Scientist: The target is a response regulatory domain-containing protein from Chloroflexota: MVAWNSSGANKMQNILVISKDEEMLNVWTTFFREKNYQVICEKNPNEGLQTSRLLTPALIIIDLDLSQSEYLEFCRQIRSTTNGSILVLASKNNESDISNYYQVGADELITKPVNPMAVLIKAITRLARQEWITPRKEVVQVHV

The starting nanobody, numbered sequentially, is: EVQLVESGGGLVQAGGSLRLSCVASGITLSGSILAWYRQPPGNERDWVATIYKDATVYADSVKGRFTVSRDNAKNTLYLQMNSLEPEDTATYYCWDFDESIWGQGTLVTVSS

Backbone model:
């Protein structure tokens, strides 16, 4: 039986943050590391995509300054690498189409400018749902 | 009882400076994620700045002019506001994430 204890983390889920905004990164990484998540930061979309393939993170926060078409294609690519939650931060600069982000696999869209707390609230909610669907207690899987 | 009490608001001329304080009771601010918001007359509350441990982040409209800080010994959050402009006129609120509580607000009026 694997038990959780208060003296240390037994398992760290990977959180990938793809952003150049160092102030937001500082708040997010401080919070998630205090909660025993492993946070990986990438500034480059291509590096972010490769990191997502390698680590299959439980949560991905995307905060890039791309055109809408580039952003949607990037979200589609990220979705193909992981079943984890995808939170997208986007500038309010198009009248269209929050639904397009959901169609390419984003789980949440957050319009900037935004208090980093709004992002953390959504992230916590998404991570908690994953724990319900994939219990963290002793789950014995039989392999052949 | 958990309370946040803002103070330090007032009338100031454009270009001036003002320091706001938010004193907490019933909670310890040192481990909290704390923010300043402001509500301009007739408008919704806008986020201004956030602090968590040593990490700070500011809305673009106040970067370089406003500084958030915390004094753990006094259980007090501060907002130093420099180079004030009429657009900074608002009621300023402190906010604690963990308790989801607001202070009563302190009014800042910037005259031209």
């Amino acid at each position: 039986m694997v038990a959780w204890n208060s003296s240390g983390a037994n398992k760290m889920q990977n959180i990938l943050v793809i952003s150049k905004d160092e102030e937001m990164l500082n708040v997010w990484t401080t919070f998630f590391r205090e909660k025993n998540y492993q946070v990986i930061c990438e500034k480059n979309p291509n590096e972010g995509l490769q990191t997502s393939r390698l680590l299959t993170p439980a949560l991905i926060i995307i905060d890039l300054d791309l055109s809408q078409s580039e952003y949607l294609e990037f979200c589609r690519q990220i979705r193909s690498t992981t079943n984890g939650s995808i939170l997208v931060l986007a500038s309010k600069n198009n009248e269209s189409d929050i639904s397009n982000y959901y169609q390419v696999g984003a789980d949440e869209l957050i319009t900037k400018p935004v208090n980093p707390m709004a992002v953390l609230i959504k992230a916590i909610t998404r991570l908690a749902r994953q724990e319900w669907i994939t219990p963290r207690k002793e789950v014995v899987q039989v392999h052949v | 009882e958990v309370q946040l009490v803002e103070s330090g608001g007032g009338l100031v001329q454009a270009g001036g400076s003002l320091r706001l304080s938010c004193v907490a009771s019933g909670i310890t601010l040192s481990g909290s994620i704390l923010a300043w918001y402001r509500q301009p007359p007739g408008n919704e509350r806008d986020w201004v700045a956030t602090i968590y441990k040593d990490a700070t982040v500011y809305a673009d409209s106040v970067k370089g002019r406003f500084t958030v800080s915390r004094d753990n010994a006094k259980n007090t959050l501060y907002l130093q506001m420099n180079s004030l402009e009429p657009e900074d006129t608002a009621t300023y609120y402190c906010w604690d994430f963990d308790e989801s509580i607001w202070g009563q607000g302190t009014l800042v009026t910037v005259s031209s």

Colleague: Every structure and binding effect here is predicted by computation rather than measured.

Scientist: Which way would serine in place of the binder's Lys53, with proline in place of Thr56, move binding?

Colleague: Downward, by prediction. In CDR2, Lys53 forms a salt bridge with the target's Glu34, while Thr56 only grazes Glu23. The mutant has no reliable pose. Lost charge or a stiffened loop could be responsible.

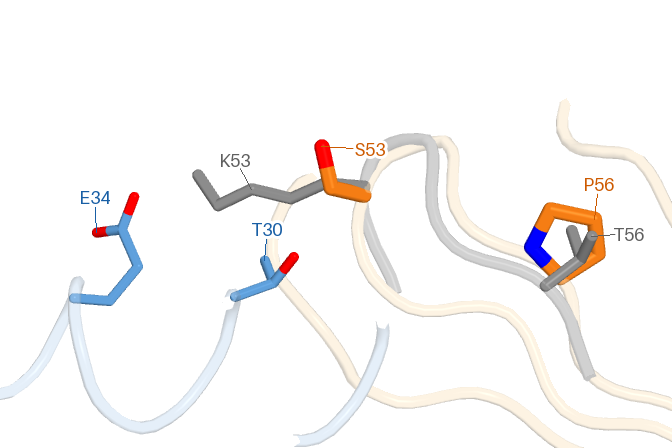
Ser53 and Pro56 overlaid on the baseline pose near target Thr30 and Glu34, with old side chains gray, new ones orange and target residues blue. Only one of the repeated predictions is pictured each time, with dashes for its possible hydrogen bonds; a bond that most other predictions lack is treated as absent in the text.

Scientist: True or false: tyrosine in place of Ala55, with phenylalanine in place of Val57, would outperform the baseline.

Colleague: False, it is predicted to underperform. Ala55 rests on the target's Asn26 and Val27, and Val57 nestles among Glu23, Met24, Val27 and Pro116. No dependable pose emerges, perhaps because a ring crowds this patch.

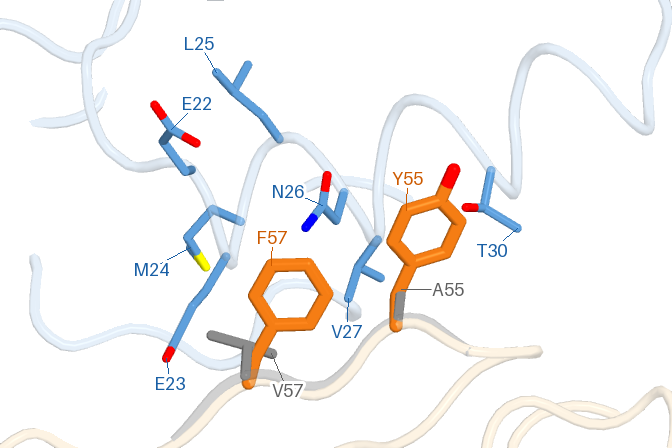
Tyr55 and Phe57 overlaid on the baseline pose beside target Glu23, Met24, Asn26 and Val27.

Scientist: How does a mutant with just asparagine in place of Lys53 bind?

Colleague: More weakly than the baseline, in the prediction. Asparagine is neutral and cannot keep the salt bridge to Glu34, though an uncertain pose leaves the cause open.

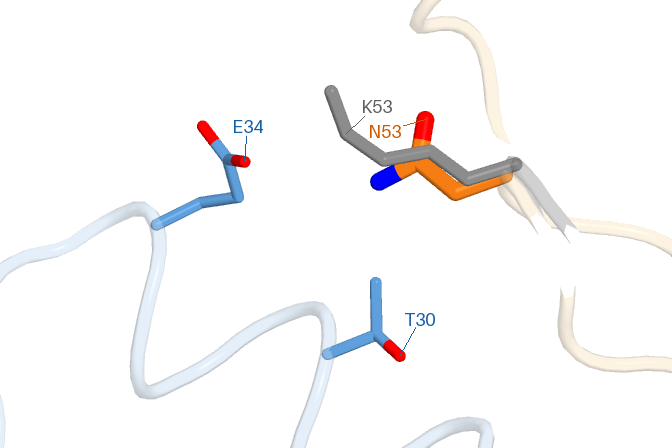
Asn53 overlaid on the baseline pose near target Thr30 and Glu34.

Scientist: Where would serine in place of Tyr52, plus tryptophan in place of Tyr58, take binding?

Colleague: Predicted binding falls. The Tyr52 ring lies against the target's Thr30 and Phe31, which serine is probably too small to cover. Tyr58 hydrogen-bonds to Glu23 through its backbone. Without a trustworthy pose, neither mutation can be singled out.

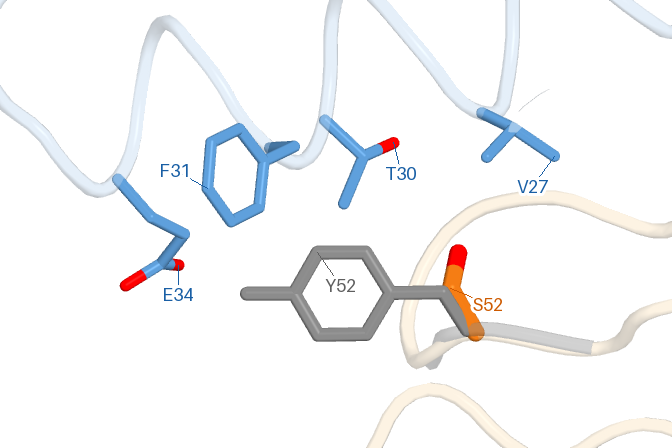
Ser52 overlaid on the baseline pose near target Val27, Thr30, Phe31 and Glu34.

Scientist: True or false: phenylalanine in place of Val57, with tyrosine in place of Trp95, would beat the baseline.

Colleague: False, it is expected to trail, and its placement is unclear. Trp95 in CDR3 leans on the target's Met117, and tyrosine offers less surface. Both Phe57 mutants have fared worse, but each has a second mutation.

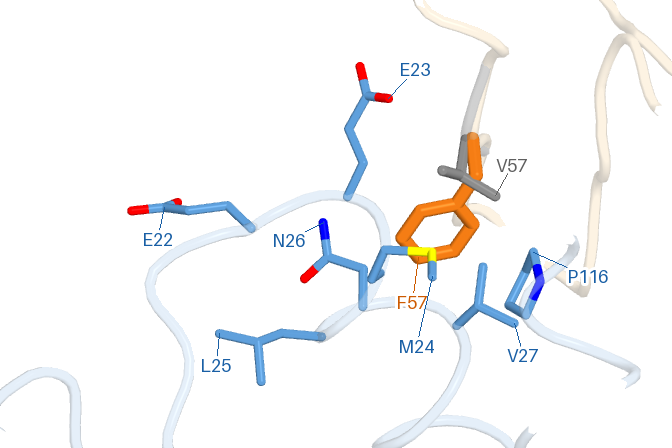
Phe57 overlaid on the baseline pose near target Glu23, Met24, Val27 and Pro116.

Scientist: Describe binding with phenylalanine in place of Ile33 and histidine in place of Thr56.

Colleague: It is predicted to be tighter, so both mutations enter the baseline. Ile33 in CDR1 contacts the target's Phe31 and Met117, and phenylalanine extends that to Val27 and Leu120. His56 only brushes Glu23 and Val27. Broader hydrophobic contact may help, but the two effects aren't separated.

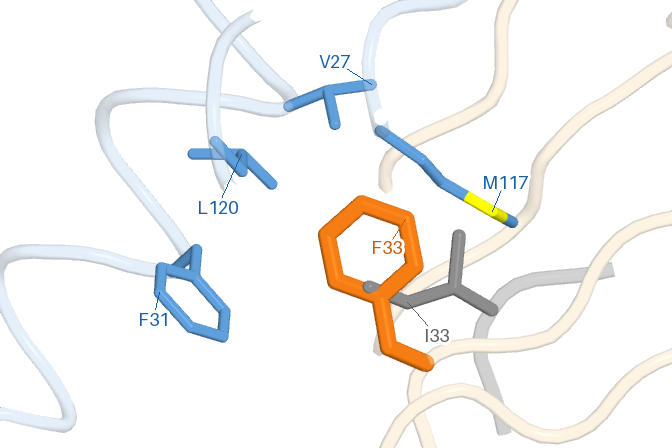
Phe33 replacing isoleucine beside target Val27, Phe31, Met117 and Leu120.

Scientist: In what direction would glutamate in place of Tyr52, with phenylalanine in place of Trp95, shift binding?

Colleague: Sharply downward, the prediction says, with no credible pose. Glutamate would replace the ring on Thr30 and Phe31 with a negative charge near the target's Glu34, plausibly a poor match. The smaller ring at 95 might also lose contact with Met117.

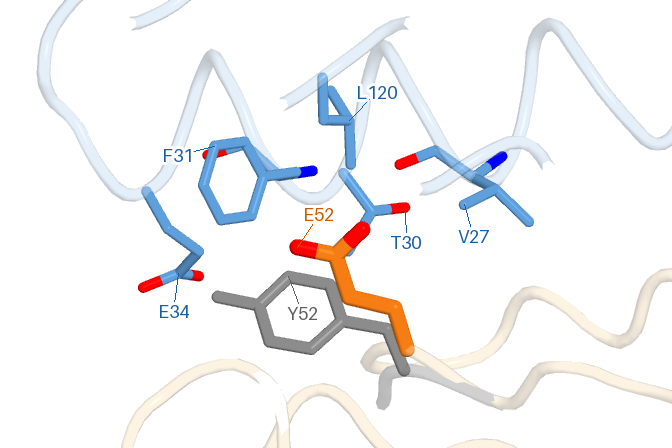
Glu52 overlaid on the baseline pose near target Thr30, Phe31 and Glu34.

Scientist: True or false: tryptophan in place of Val57 would improve on the baseline.

Colleague: False, modelled binding is weaker and the pose unresolved. This mutation stands alone, so it more directly suggests that valine's niche by Glu23 and Pro116 has little room for a ring.

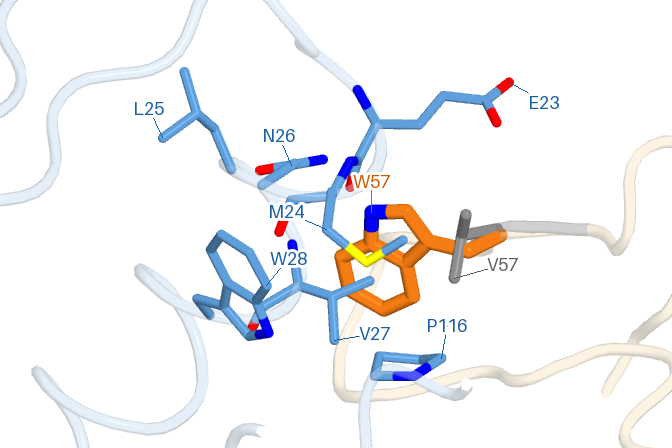
Trp57 overlaid on the baseline pose near target Glu23, Met24, Val27 and Pro116.

Scientist: How does binding compare with arginine in place of Phe97?

Colleague: It is predicted to be far weaker. Phe97 in CDR3 sits against the target's Ile121. No convincing pose is found with arginine, whose charge is presumably costly to bury on this nonpolar surface.

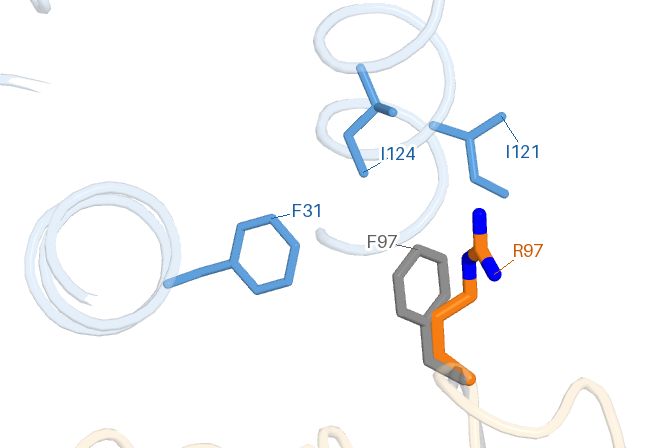
Arg97 overlaid on the baseline pose near target Phe31, Ile121 and Ile124.

Scientist: Which way, if any, would tyrosine in place of Ala55 move binding by itself?

Colleague: Predicted binding stays about level, and the baseline keeps alanine. Tyrosine retains Asn26 and Val27 and reaches the target's Thr30 with a hydrogen bond, but the binder's Val57 loses Val27, perhaps cancelling the gain. This tolerance points toward Phe57 as the trouble in their earlier pairing.

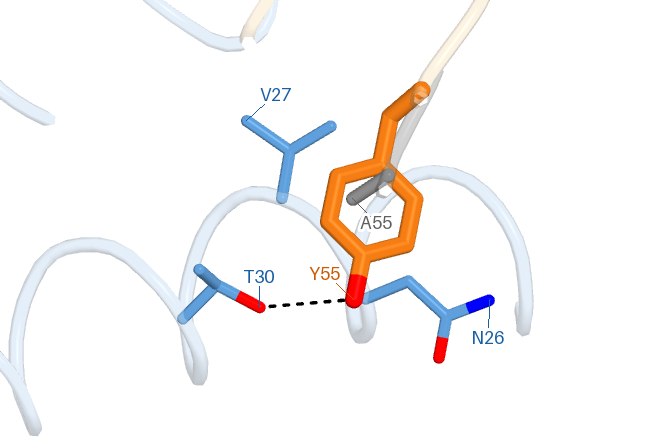
Tyr55 replacing alanine beside target Asn26, Val27 and Thr30.

Scientist: True or false: leucine in place of Phe33 would outdo the baseline.

Colleague: True, by prediction, and it becomes the baseline. Leucine keeps Phe31 and Met117 but gives up Val27 and Leu120. The binder's Phe97 picks up Leu120, Thr50 trades Pro116 for Met117, and Trp47 loses Val114. A smaller residue may let its neighbours settle better.

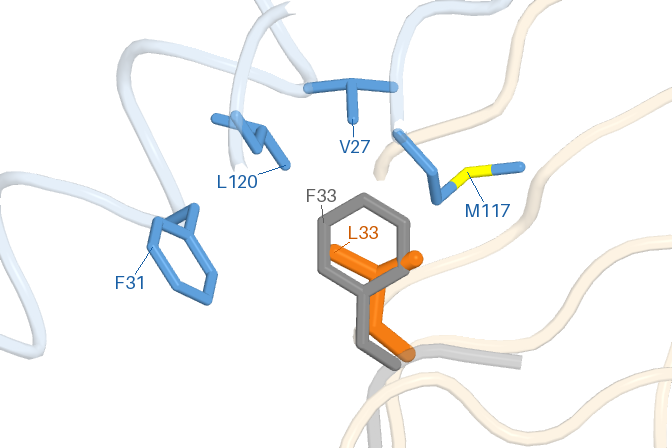
Leu33 replacing phenylalanine near target Val27, Phe31, Met117 and Leu120.

Scientist: Describe binding with phenylalanine in place of Leu33 and tyrosine in place of Val57.

Colleague: Weaker, as modelled, and the nanobody docks differently. Phe33 keeps Phe31 but exchanges Met117 for Ile121 and Ile124. Tyr57 leaves valine's site on Glu23, Met24 and Val27 for Met117 and Ile121. That fits crowding at 57, though undoing the leucine may contribute.

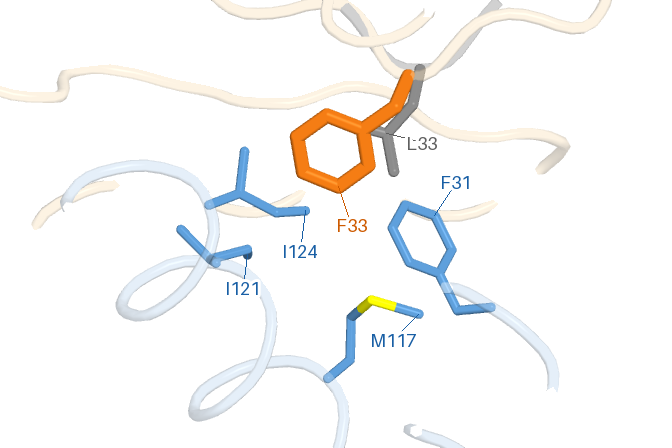
Phe33 with the old binder overlaid on the new pose, near target Phe31, Met117, Ile121 and Ile124.

Scientist: Where would serine in place of Tyr58 send binding?

Colleague: Upward, in the prediction, so Ser58 is carried forward. Both residues merely skim the target's Glu23, but framework Trp47 gains contact with Met24 and Met117. The benefit may be indirect, with removal of the ring letting Trp47 move closer.

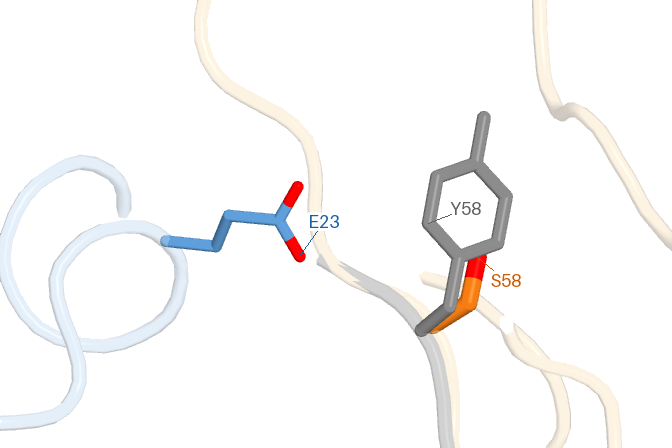
Ser58 replacing tyrosine near target Glu23.

Scientist: True or false: asparagine in place of Ala55, with leucine in place of Phe97, would surpass the baseline.

Colleague: False, it is predicted to fall far short. Asn55 keeps alanine's contacts and adds a hydrogen bond to Thr30. But Phe97 now spans Phe31, Met117, Leu120, Ile121 and Ile124, and leucine holds only Phe31 and Met117. Trp47 also loses Met24 and Met117. Reduced hydrophobic coverage is the likely cause, though Leu97 isn't tested alone.

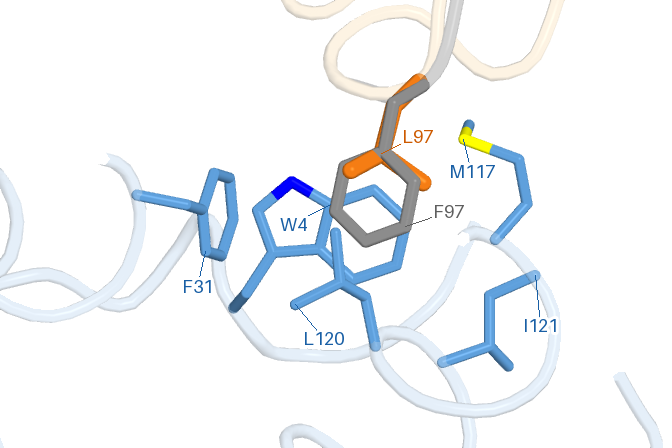
Leu97 with the old binder overlaid on the new pose, near target Phe31, Met117, Leu120 and Ile121.

Scientist: How does the mutant with glycine in place of Leu33 and leucine in place of Ala55 bind?

Colleague: More tightly, by computation, and both join the baseline. Gly33 gives up Phe31 and scarcely reaches Met117, while Leu55 adds Thr30 to Asn26 and Val27. The binder's Thr50 gains a hydrogen bond to Asn115, Trp47 moves from Met24 and Met117 to Pro113 and Val114, and Tyr37 loses Met117. The interface seems to resettle toward the target's loop, and neither mutation can take sole credit.

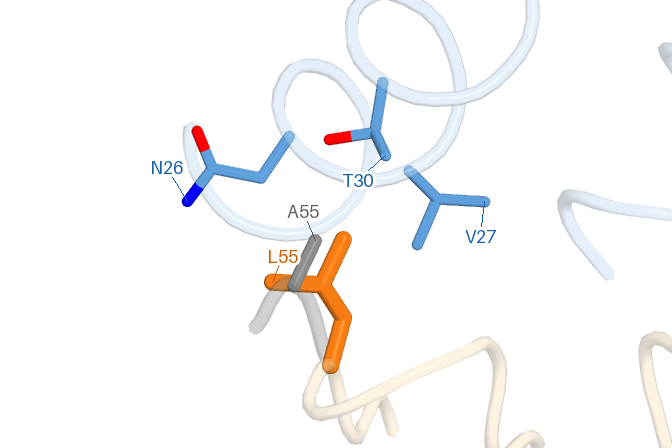
Leu55 replacing alanine beside target Asn26, Val27 and Thr30.

Scientist: In what direction, if any, would asparagine in place of Gly31, with leucine in place of Lys53, move binding?

Colleague: Hardly at all, by prediction, so the baseline stands. Neither residue at the binder's position 31 makes lasting contact. Leu53 loses lysine's salt bridge to Glu34 and its packing on Thr30, only grazing both. The bridge therefore seems dispensable here, and the contacts don't explain why serine and asparagine at 53 fared worse earlier.

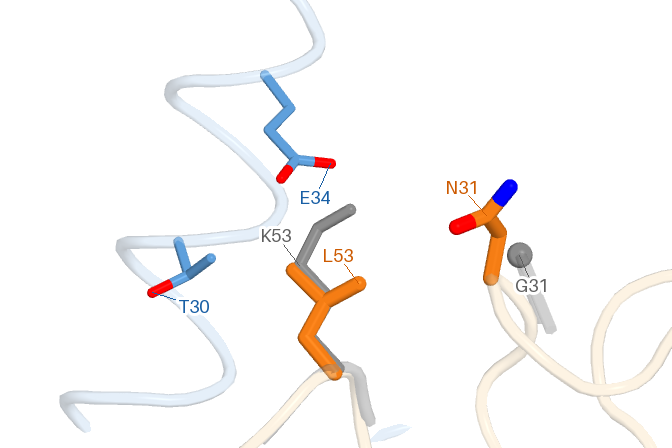
Asn31 and Leu53 replacing glycine and lysine, with target Thr30 and Glu34.

Scientist: Which design comes out best overall?

Colleague: The one carrying Gly33, Leu55, His56 and Ser58, which has a confidently modelled interface and is predicted to bind far better than the start: EVQLVESGGGLVQAGGSLRLSCVASGITLSGSGLAWYRQPPGNERDWVATIYKDLHVSADSVKGRFTVSRDNAKNTLYLQMNSLEPEDTATYYCWDFDESIWGQGTLVTVSS

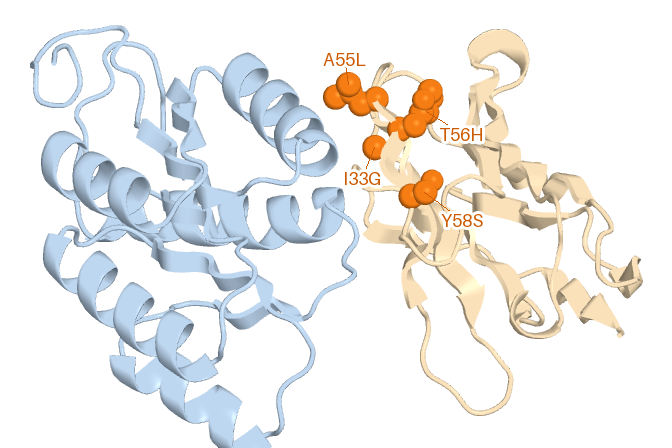
The final complex, with the target pale blue, the binder pale orange and side chains that differ from the start as orange spheres.

Scientist: What does this target want from a binder?

Colleague: The predictions favor aromatic cover for its hydrophobic helical face. The binder's Phe97 lies on Phe31, Met117, Leu120 and Ile121, with Trp95 alongside. Tyr52 covers Val27, Thr30, Phe31 and Met117 and hydrogen-bonds to Glu34. The evidence is clearest for Phe97, since 52 and 95 change only in double mutants.

At the target's loop, the binder's Trp47 lies along Pro113 through Pro116, while Tyr37 and Thr50 hydrogen-bond to Asn115. Lys53 and Lys63 pair with the target's Glu34 and Glu23. None of these is varied except Lys53, whose charge appears negotiable.

Elsewhere the predictions favor compact residues: valine at 57, serine at 58, and leucine over phenylalanine at 33, or glycine there when paired with Leu55. Position 55 has room for a larger side chain reaching Thr30. They argue against rings at 57, short polar residues at 53, and charged or smaller replacements for the aromatics at 52 and 97.